Q: How does a small protein grip a site that mixes greasy side chains, charges of both signs and the exposed edge of a strand? The target is an ACT domain-containing protein from Siphonobacter, and the binder is a 77-residue minibinder.

Target sequence: MKQISFQTNLDSPLGIQLIKETLAPLGITRFSVDFISHSLEVFSEWIAPERIAEALKKLDIHCQLLAVK

Starting binder: PSPPEEFVIFIEYYVRLVEEAIKNGDDYVNYEAVKRMYDYLIKFLEENPDLSEEEREKIEDAIKKLKKYAKILKERQ

Predicted starting complex, target first:
Amino acid sequence: MKQISFQTNLDSPLGIQLIKETLAPLGITRFSVDFISHSLEVFSEWIAPERIAEALKKLDIHCQLLAVK
Amino acid sequence: PSPPEEFVIFIEYYVRLVEEAIKNGDDYVNYEAVKRMYDYLIKFLEENPDLSEEEREKIEDAIKKLKKYAKILKERQ
């Protein structure tokens, strides 16, 4: 399981359910958000970070890759 | 400077989000995120001495809850 970390423009908890719904079709069920640091951590084994960022862009969430562990 | 009313509403919603995550065992907020939030709120109170009584009480209540929830999240980590 890879831990993929993004810097984002996230600043509101209102979109959490939408993030959940957007990531579910990619097979992603685990993610963590920090609204002070504006970071998003996603846990996935197969999905490229670029596909995650592309999917979240539909929600106007802009992701810059910080790390893959 | 006076805090925006929208920020107090955001914080109340954030607290409910954390409560739901704990109840459901969801991971979309973690210990570090919640700790960073309540530390921010403590600083917010210090920097905004002219908050209304109601606004101050709401933020203080949120800090109290978030400290409790952070402890729960840390224990699950």
């Amino acid at each position: 399981m890879k831990q993929i970390s993004f810097q984002t423009n996230l600043d509101s908890p209102l979109g959490i359910q939408l993030i959940k719904e957007t990531l579910a079709p990619l097979g992603i069920t685990r993610f963590s958000v920090d609204f002070i640091s504006h970071s998003l951590e996603v846990f996935s084994e197969w999905i490229a970070p670029e596909r995650i960022a592309e999917a979240l862009k539909k929600l106007d969430i802009h992701c810059q890759l910080l790390a893959v562990k | 400077p006076s805090p925006p009313e929208e920020f107090v509403i955001f914080i109340e919603y954030y607290v409910r989000l954390v409560e739901e995550a704990i109840k459901n065992g969801d991971d979309y907020v973690n210990y570090e995120a919640v700790k960073r939030m309540y530390d921010y709120l403590i600083k917010f109170l210090e920097e905004n001495p002219d908050l209304s009584e109601e606004e101050r009480e709401k933020i203080e209540d949120a800090i109290k809850k978030l400290k409790k929830y952070a402890k729960i999240l840390k224990e699950r980590q």

A: It has to cover the nonpolar surface while replacing the water around any polar group it buries. In the starting design, the binder's first helix lies against target Ser12, Pro13, Leu14, Ile16 and Phe35. In the following loop, binder Tyr28 packs against target Ile16 and Phe31 and makes backbone hydrogen bonds with Phe31 and Val33. The second helix covers target Asp34 and Ile36. Every structure here, and every gain, loss or tie, is a computational estimate rather than a measurement.

Q: Each step modifies the incumbent, the best design so far. What happens on changing binder Ala33 to Asn, in the second helix?

A: The substitution is predicted to stabilize the complex, and it is kept. Alanine only rests against target Asp34, while asparagine also donates a hydrogen bond to it. Giving that carboxylate a partner plausibly outweighs what is lost elsewhere: the contact of binder Tyr13 with target Pro13, and a hydrogen bond from binder Asp27 to target Ser32 involving the backbone.

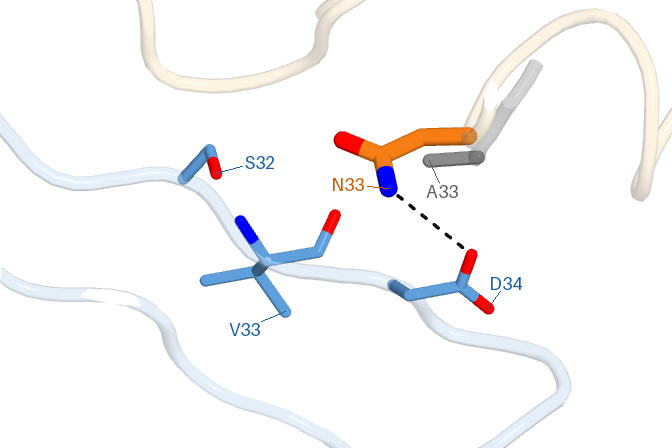
Ala33 to Asn near target Ser32, Val33 and Asp34, with the old side chain in gray, the new one in orange and target residues in blue. Throughout, dashed lines are the polar contacts of just the one model drawn; only those that persist from model to model count as bonds in the text.

Q: And binder Tyr13 to His, in the first helix?

A: The calculation favors it, so histidine joins the incumbent. Both rings lie against target Leu14. The smaller one may fit more comfortably, but the contacts do not reveal the reason.

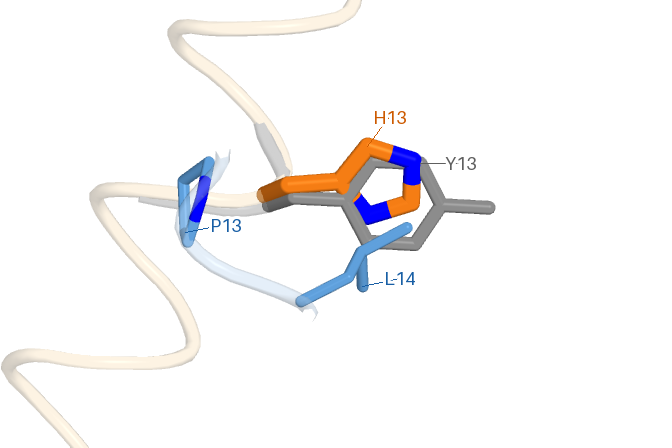
Tyr13 to His beside target Pro13 and Leu14.

Q: What about Asp26 to Glu, in the binder's loop?

A: The predicted effect is positive, and the substitution carries forward. Aspartate has no lasting contact with the target, whereas glutamate forms a salt bridge with Lys20 on a target helix. The charge is the same, so the extra methylene probably supplies the necessary reach.

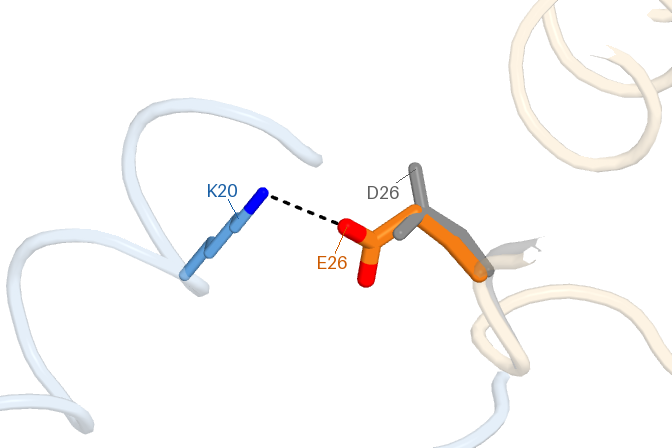
Asp26 to Glu with target Lys20.

Q: How does binder Met37 to Gly fare, in the second helix?

A: It is predicted to destabilize the complex greatly, and methionine stays. Methionine packs against target Ile36, but with glycine the binder has no reliably predicted placement at all. Removing the side chain takes away nonpolar cover, and glycine's flexibility may also weaken the helix.

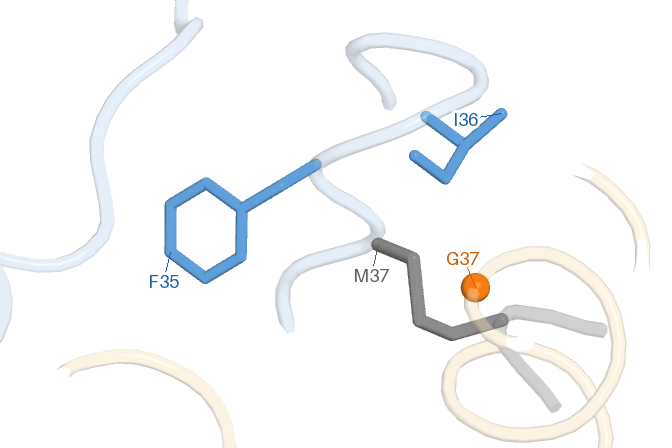
Met37 to Gly near target Phe35 and Ile36.

Q: What comes of binder Phe10 to Ile, in the first helix?

A: This is strongly disfavored by the calculation and is dropped. Phenylalanine spans target Pro13 and Phe35, while isoleucine reaches only Pro13. Binder Tyr14 picks up Pro13 and the Asp27 hydrogen bond to target Ser32 returns, without making up the loss. A short, branched side chain apparently cannot replace the broad ring.

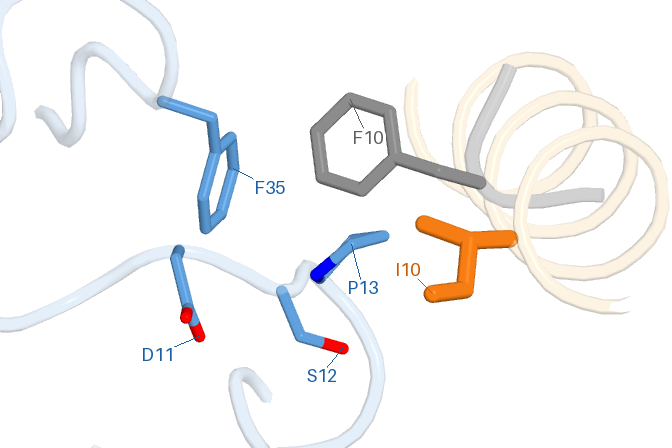
Phe10 to Ile among target Asp11, Ser12, Pro13 and Phe35.

Q: Back in the loop, what does binder Asp27 to Ser do?

A: The serine version is superior by the score and becomes the incumbent. Aspartate lies against target Arg30 and forms a salt bridge with it. Serine gives that up and hydrogen-bonds to the backbone of target Phe31. An exposed ion pair competes with water and can be worth little, so a short link to the strand's backbone may be the better trade.

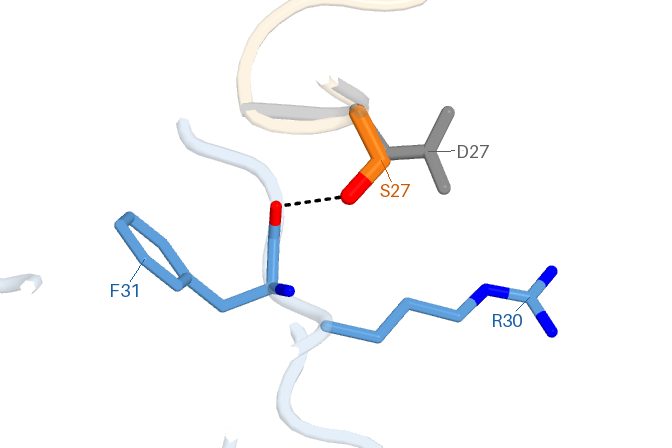
Asp27 to Ser beside target Arg30 and Phe31.

Q: And binder Glu53 to Gly, in the third helix?

A: The predicted effect is about neutral, so the incumbent keeps glutamate. Neither residue makes steady contact with the target, which probably explains why glycine is tolerated here but not at position 37.

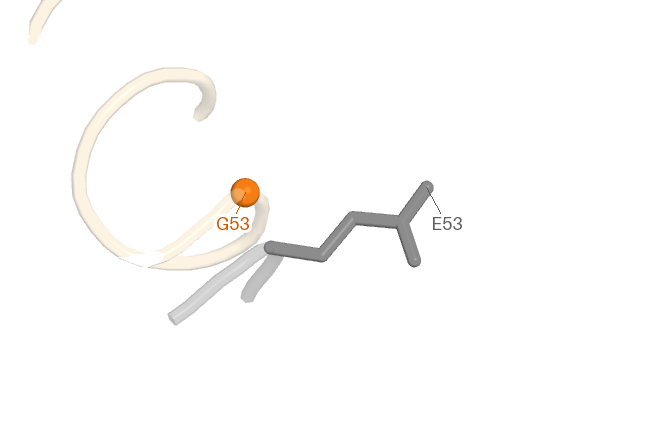
Glu53 to Gly, with no target residue near enough to draw.

Q: What about binder Lys43 to Arg, in the second helix?

A: The calculation finds little difference, and lysine remains. The positive charge is conserved, and neither side chain engages the target in a sustained way.

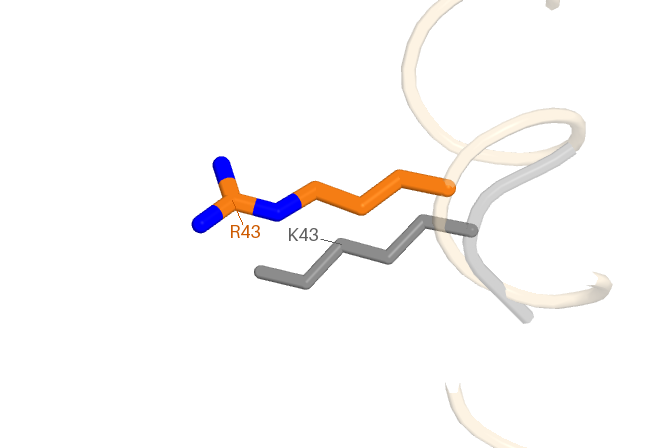
Lys43 to Arg, with no target residue close enough to show.

Q: How does Asn30 to Ser turn out, in the binder's loop?

A: It is computed to be highly unfavorable and is set aside. Asparagine only grazes target Ser32, and serine has no steady contact. So small a loss does not explain so large a penalty, though the amide might help to shape the loop.

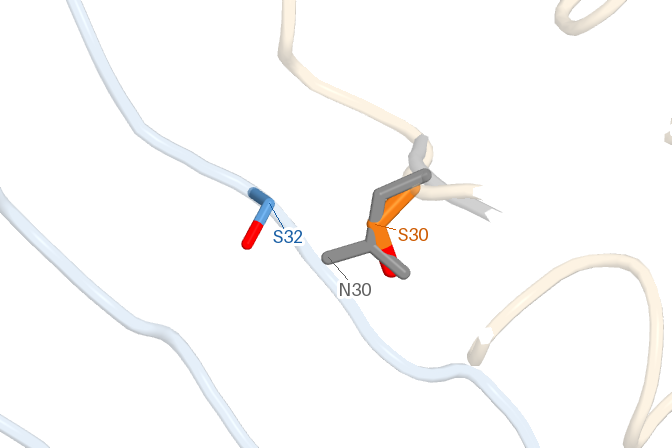
Asn30 to Ser near target Ser32.

Q: What follows from binder Arg36 to Glu, in the second helix?

A: The predicted effect is strongly negative, so arginine is retained. Arginine packs against target Asp34 and Ile36 and forms a salt bridge with Asp34. Glutamate still touches Ile36 but puts a negative charge beside Asp34, and binder Asn33 also loses its hydrogen bond and packing there. Repulsion seems to disrupt the whole polar cluster.

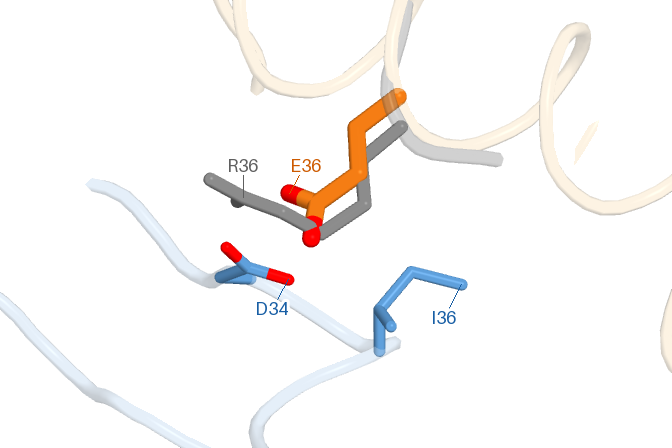
Arg36 to Glu with target Asp34 and Ile36.

Q: What if a single step changes binder Ile11 to Val, Glu32 to Arg and Glu75 to Ala?

A: Together they are computed to be favorable, and all three enter the incumbent. In the second helix, Glu32 only brushes target Asp34, whereas Arg32 forms a salt bridge with Glu41 on a target strand. Positions 11 and 75, in the first and third helices, have no steady target contact before or after. A positive charge suits this acidic patch, but no substitution is tested alone, so none can take the credit.

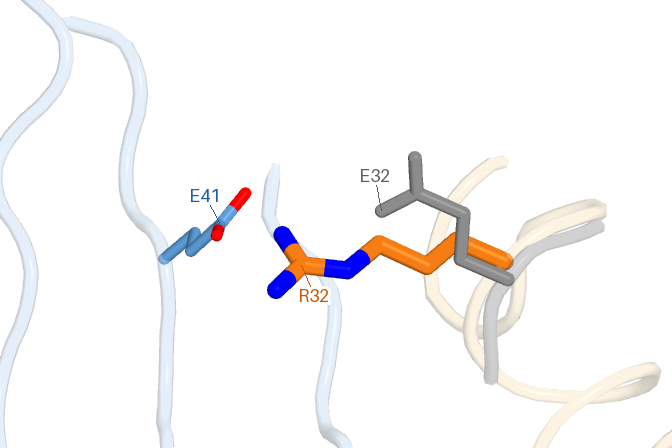
Glu32 to Arg with target Glu41.

Q: What happens on returning binder Glu26 to Asp?

A: The reversal is far inferior by the score, and glutamate stays. The salt bridge with target Lys20 disappears, and a new contact between binder Leu17 and target Phe35 does not compensate. As in the earlier step at this position, aspartate appears too short.

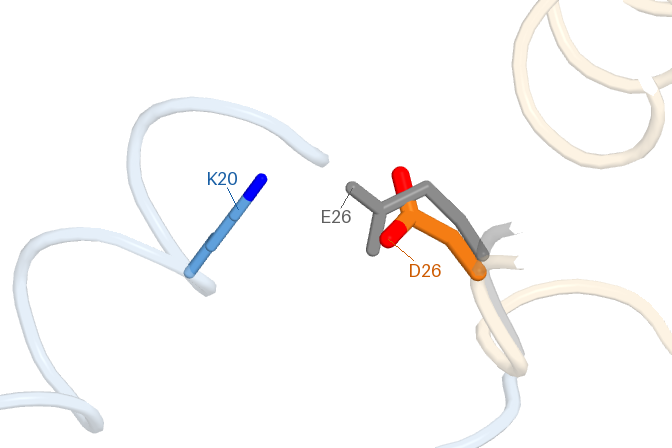
Glu26 to Asp with target Lys20.

Q: And binder Arg36 to Leu?

A: The calculation disfavors it, and it is not adopted. Leucine loses the salt bridge and makes only glancing contact with target Asp34 and Ile36. Elsewhere, binder Leu17 gains target Phe35, while binder Phe10 loses a contact it has acquired with target Asp11. The penalty is milder than with glutamate, which fits the idea that removing an attraction costs less than replacing it with repulsion.

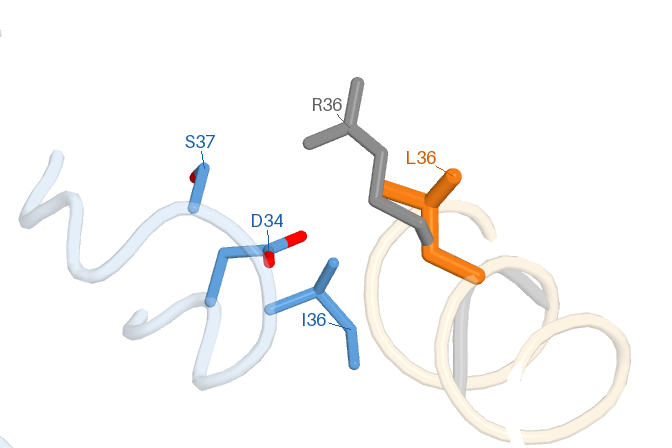
Arg36 to Leu near target Asp34, Ile36 and Ser37.

Q: What does binder Asn33 to Gln do?

A: It is predicted to destabilize the complex, so asparagine holds its place. Glutamine still packs against target Asp34, but its longer arm hydrogen-bonds to target Ser32 and the backbone of Val33 instead. Binder Tyr14 and Leu17 also gain contacts with target Pro13 and Phe35, respectively. Since both alanine and glutamine trail asparagine, the hydrogen bond to Asp34 seems to matter more than added contacts.

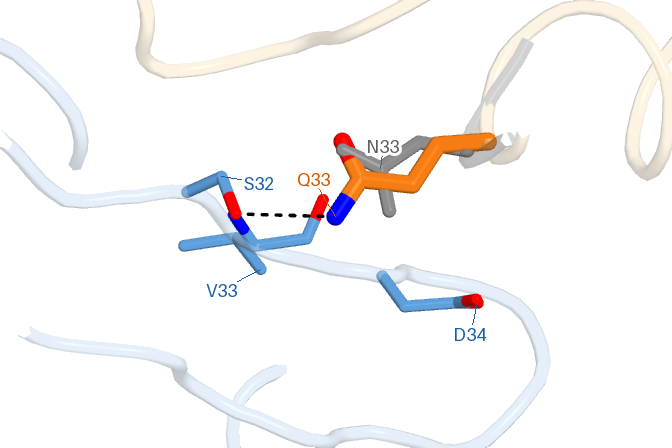
Asn33 to Gln beside target Ser32, Val33 and Asp34.

Q: How about binder His13 to Tyr, Leu17 to Ile and Asn30 to Asp together?

A: The combination is computed to be very unfavorable, and none of it is kept. Tyrosine touches target Pro13 and Leu14, just as histidine does in the incumbent. In the same helix, Leu17 contacts target Pro13 and Ile16, while isoleucine loses Ile16. Asn30 by now hydrogen-bonds to target Ser32, which aspartate only skims. Binder Phe10 also loses target Asp11. The earlier steps at positions 13 and 30 suggest that both could contribute, but the blame cannot be divided.

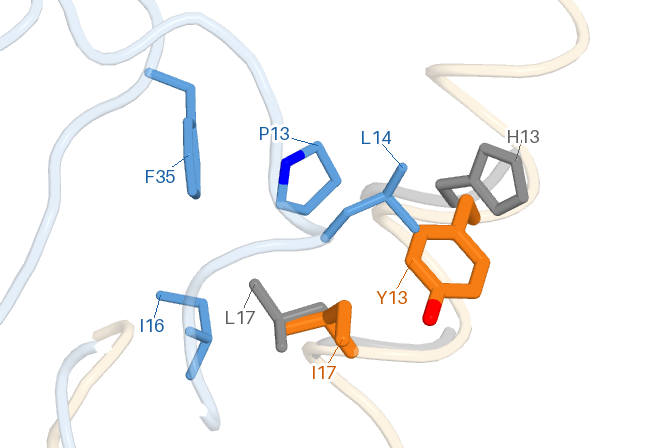
Leu17 to Ile and His13 to Tyr near target Pro13, Leu14, Ile16 and Phe35.

Q: What is the effect of binder Tyr14 to Met, in the first helix?

A: It is strongly negative in the prediction, and tyrosine remains. Tyrosine packs against target Phe35, whereas methionine only lightly touches Pro13, Phe35 and Ile36. Binder Leu17 gains target Phe35, and binder Phe10 loses target Asp11. A flexible chain is probably a poor substitute for a flat ring against Phe35.

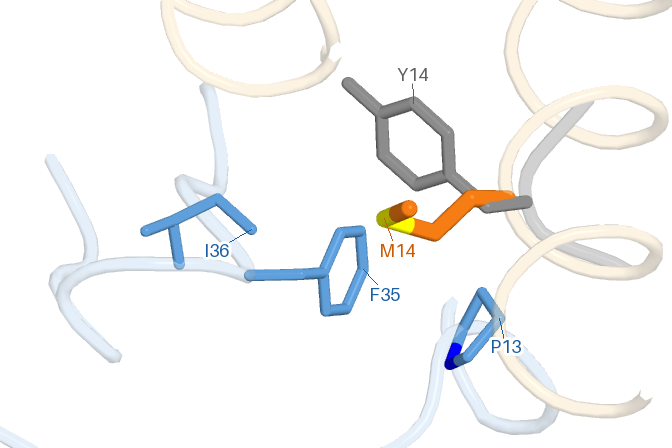
Tyr14 to Met among target Pro13, Phe35 and Ile36.

Q: And binder Tyr14 to Val?

A: Valine is heavily disfavored by the calculation, leaving the incumbent unchanged. It does pack against target Pro13 and Phe35, and binder Leu17 again gains Phe35. However, binder Phe10 loses target Asp11, and binder Asn33 loses its hydrogen bond to target Asp34. Taken with methionine, this suggests that touching Phe35 is not enough and that the ring's size and shape help seat the binder.

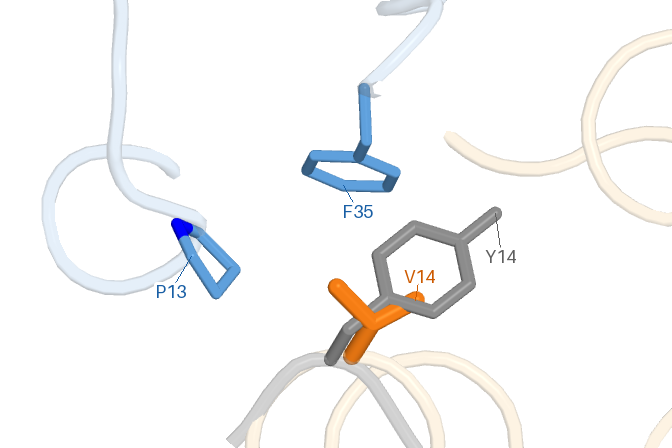
Tyr14 to Val beside target Pro13 and Phe35.

Q: Which design comes out best overall?

A: The one carrying Ile11 to Val, Tyr13 to His, Asp26 to Glu, Asp27 to Ser, Glu32 to Arg, Ala33 to Asn and Glu75 to Ala. It is far superior to the start by the score, and its interface is predicted with confidence.

Final binder: PSPPEEFVIFVEHYVRLVEEAIKNGESYVNYRNVKRMYDYLIKFLEENPDLSEEEREKIEDAIKKLKKYAKILKARQ

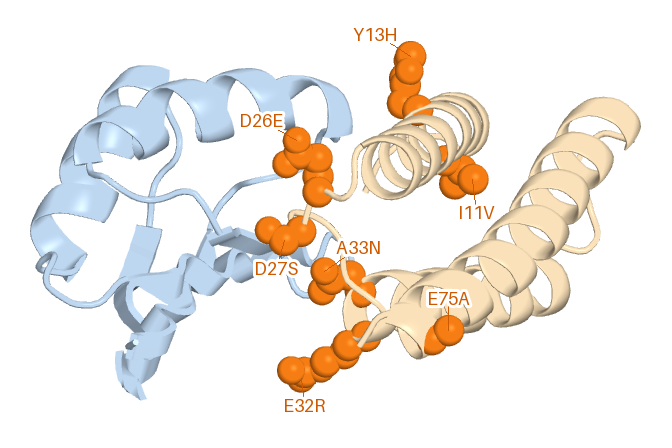
The whole final complex, with the target in pale blue, the binder in pale orange and side chains that differ from the start as orange spheres.

Q: What does this target want from a binder?

A: On the nonpolar surface, the predictions favor aromatic rings at binder positions 10 and 14 against target Phe35, histidine over tyrosine at 13 beside target Leu14, and the bulk of Met37 on target Ile36. Binder Leu17, Tyr28 and Tyr40 complete the modelled packing, though none is varied alone.

Along the target strand, where Tyr28 pairs backbone to backbone, they favor a small hydroxyl at binder position 27 for the Phe31 backbone and asparagine at 30 beside Ser32. Target Asp34 is best served by the short amide of binder Asn33 and the positive charge of Arg36, and target Lys20 by an acid as long as glutamate at 26. Binder Arg32 complements target Glu41, although its separate worth is unknown.

The predictions argue against a negative charge beside target Asp34, glycine at binder position 37, aliphatic replacements for the rings at 10 and 14, and polar side chains too short or too long to meet their partners.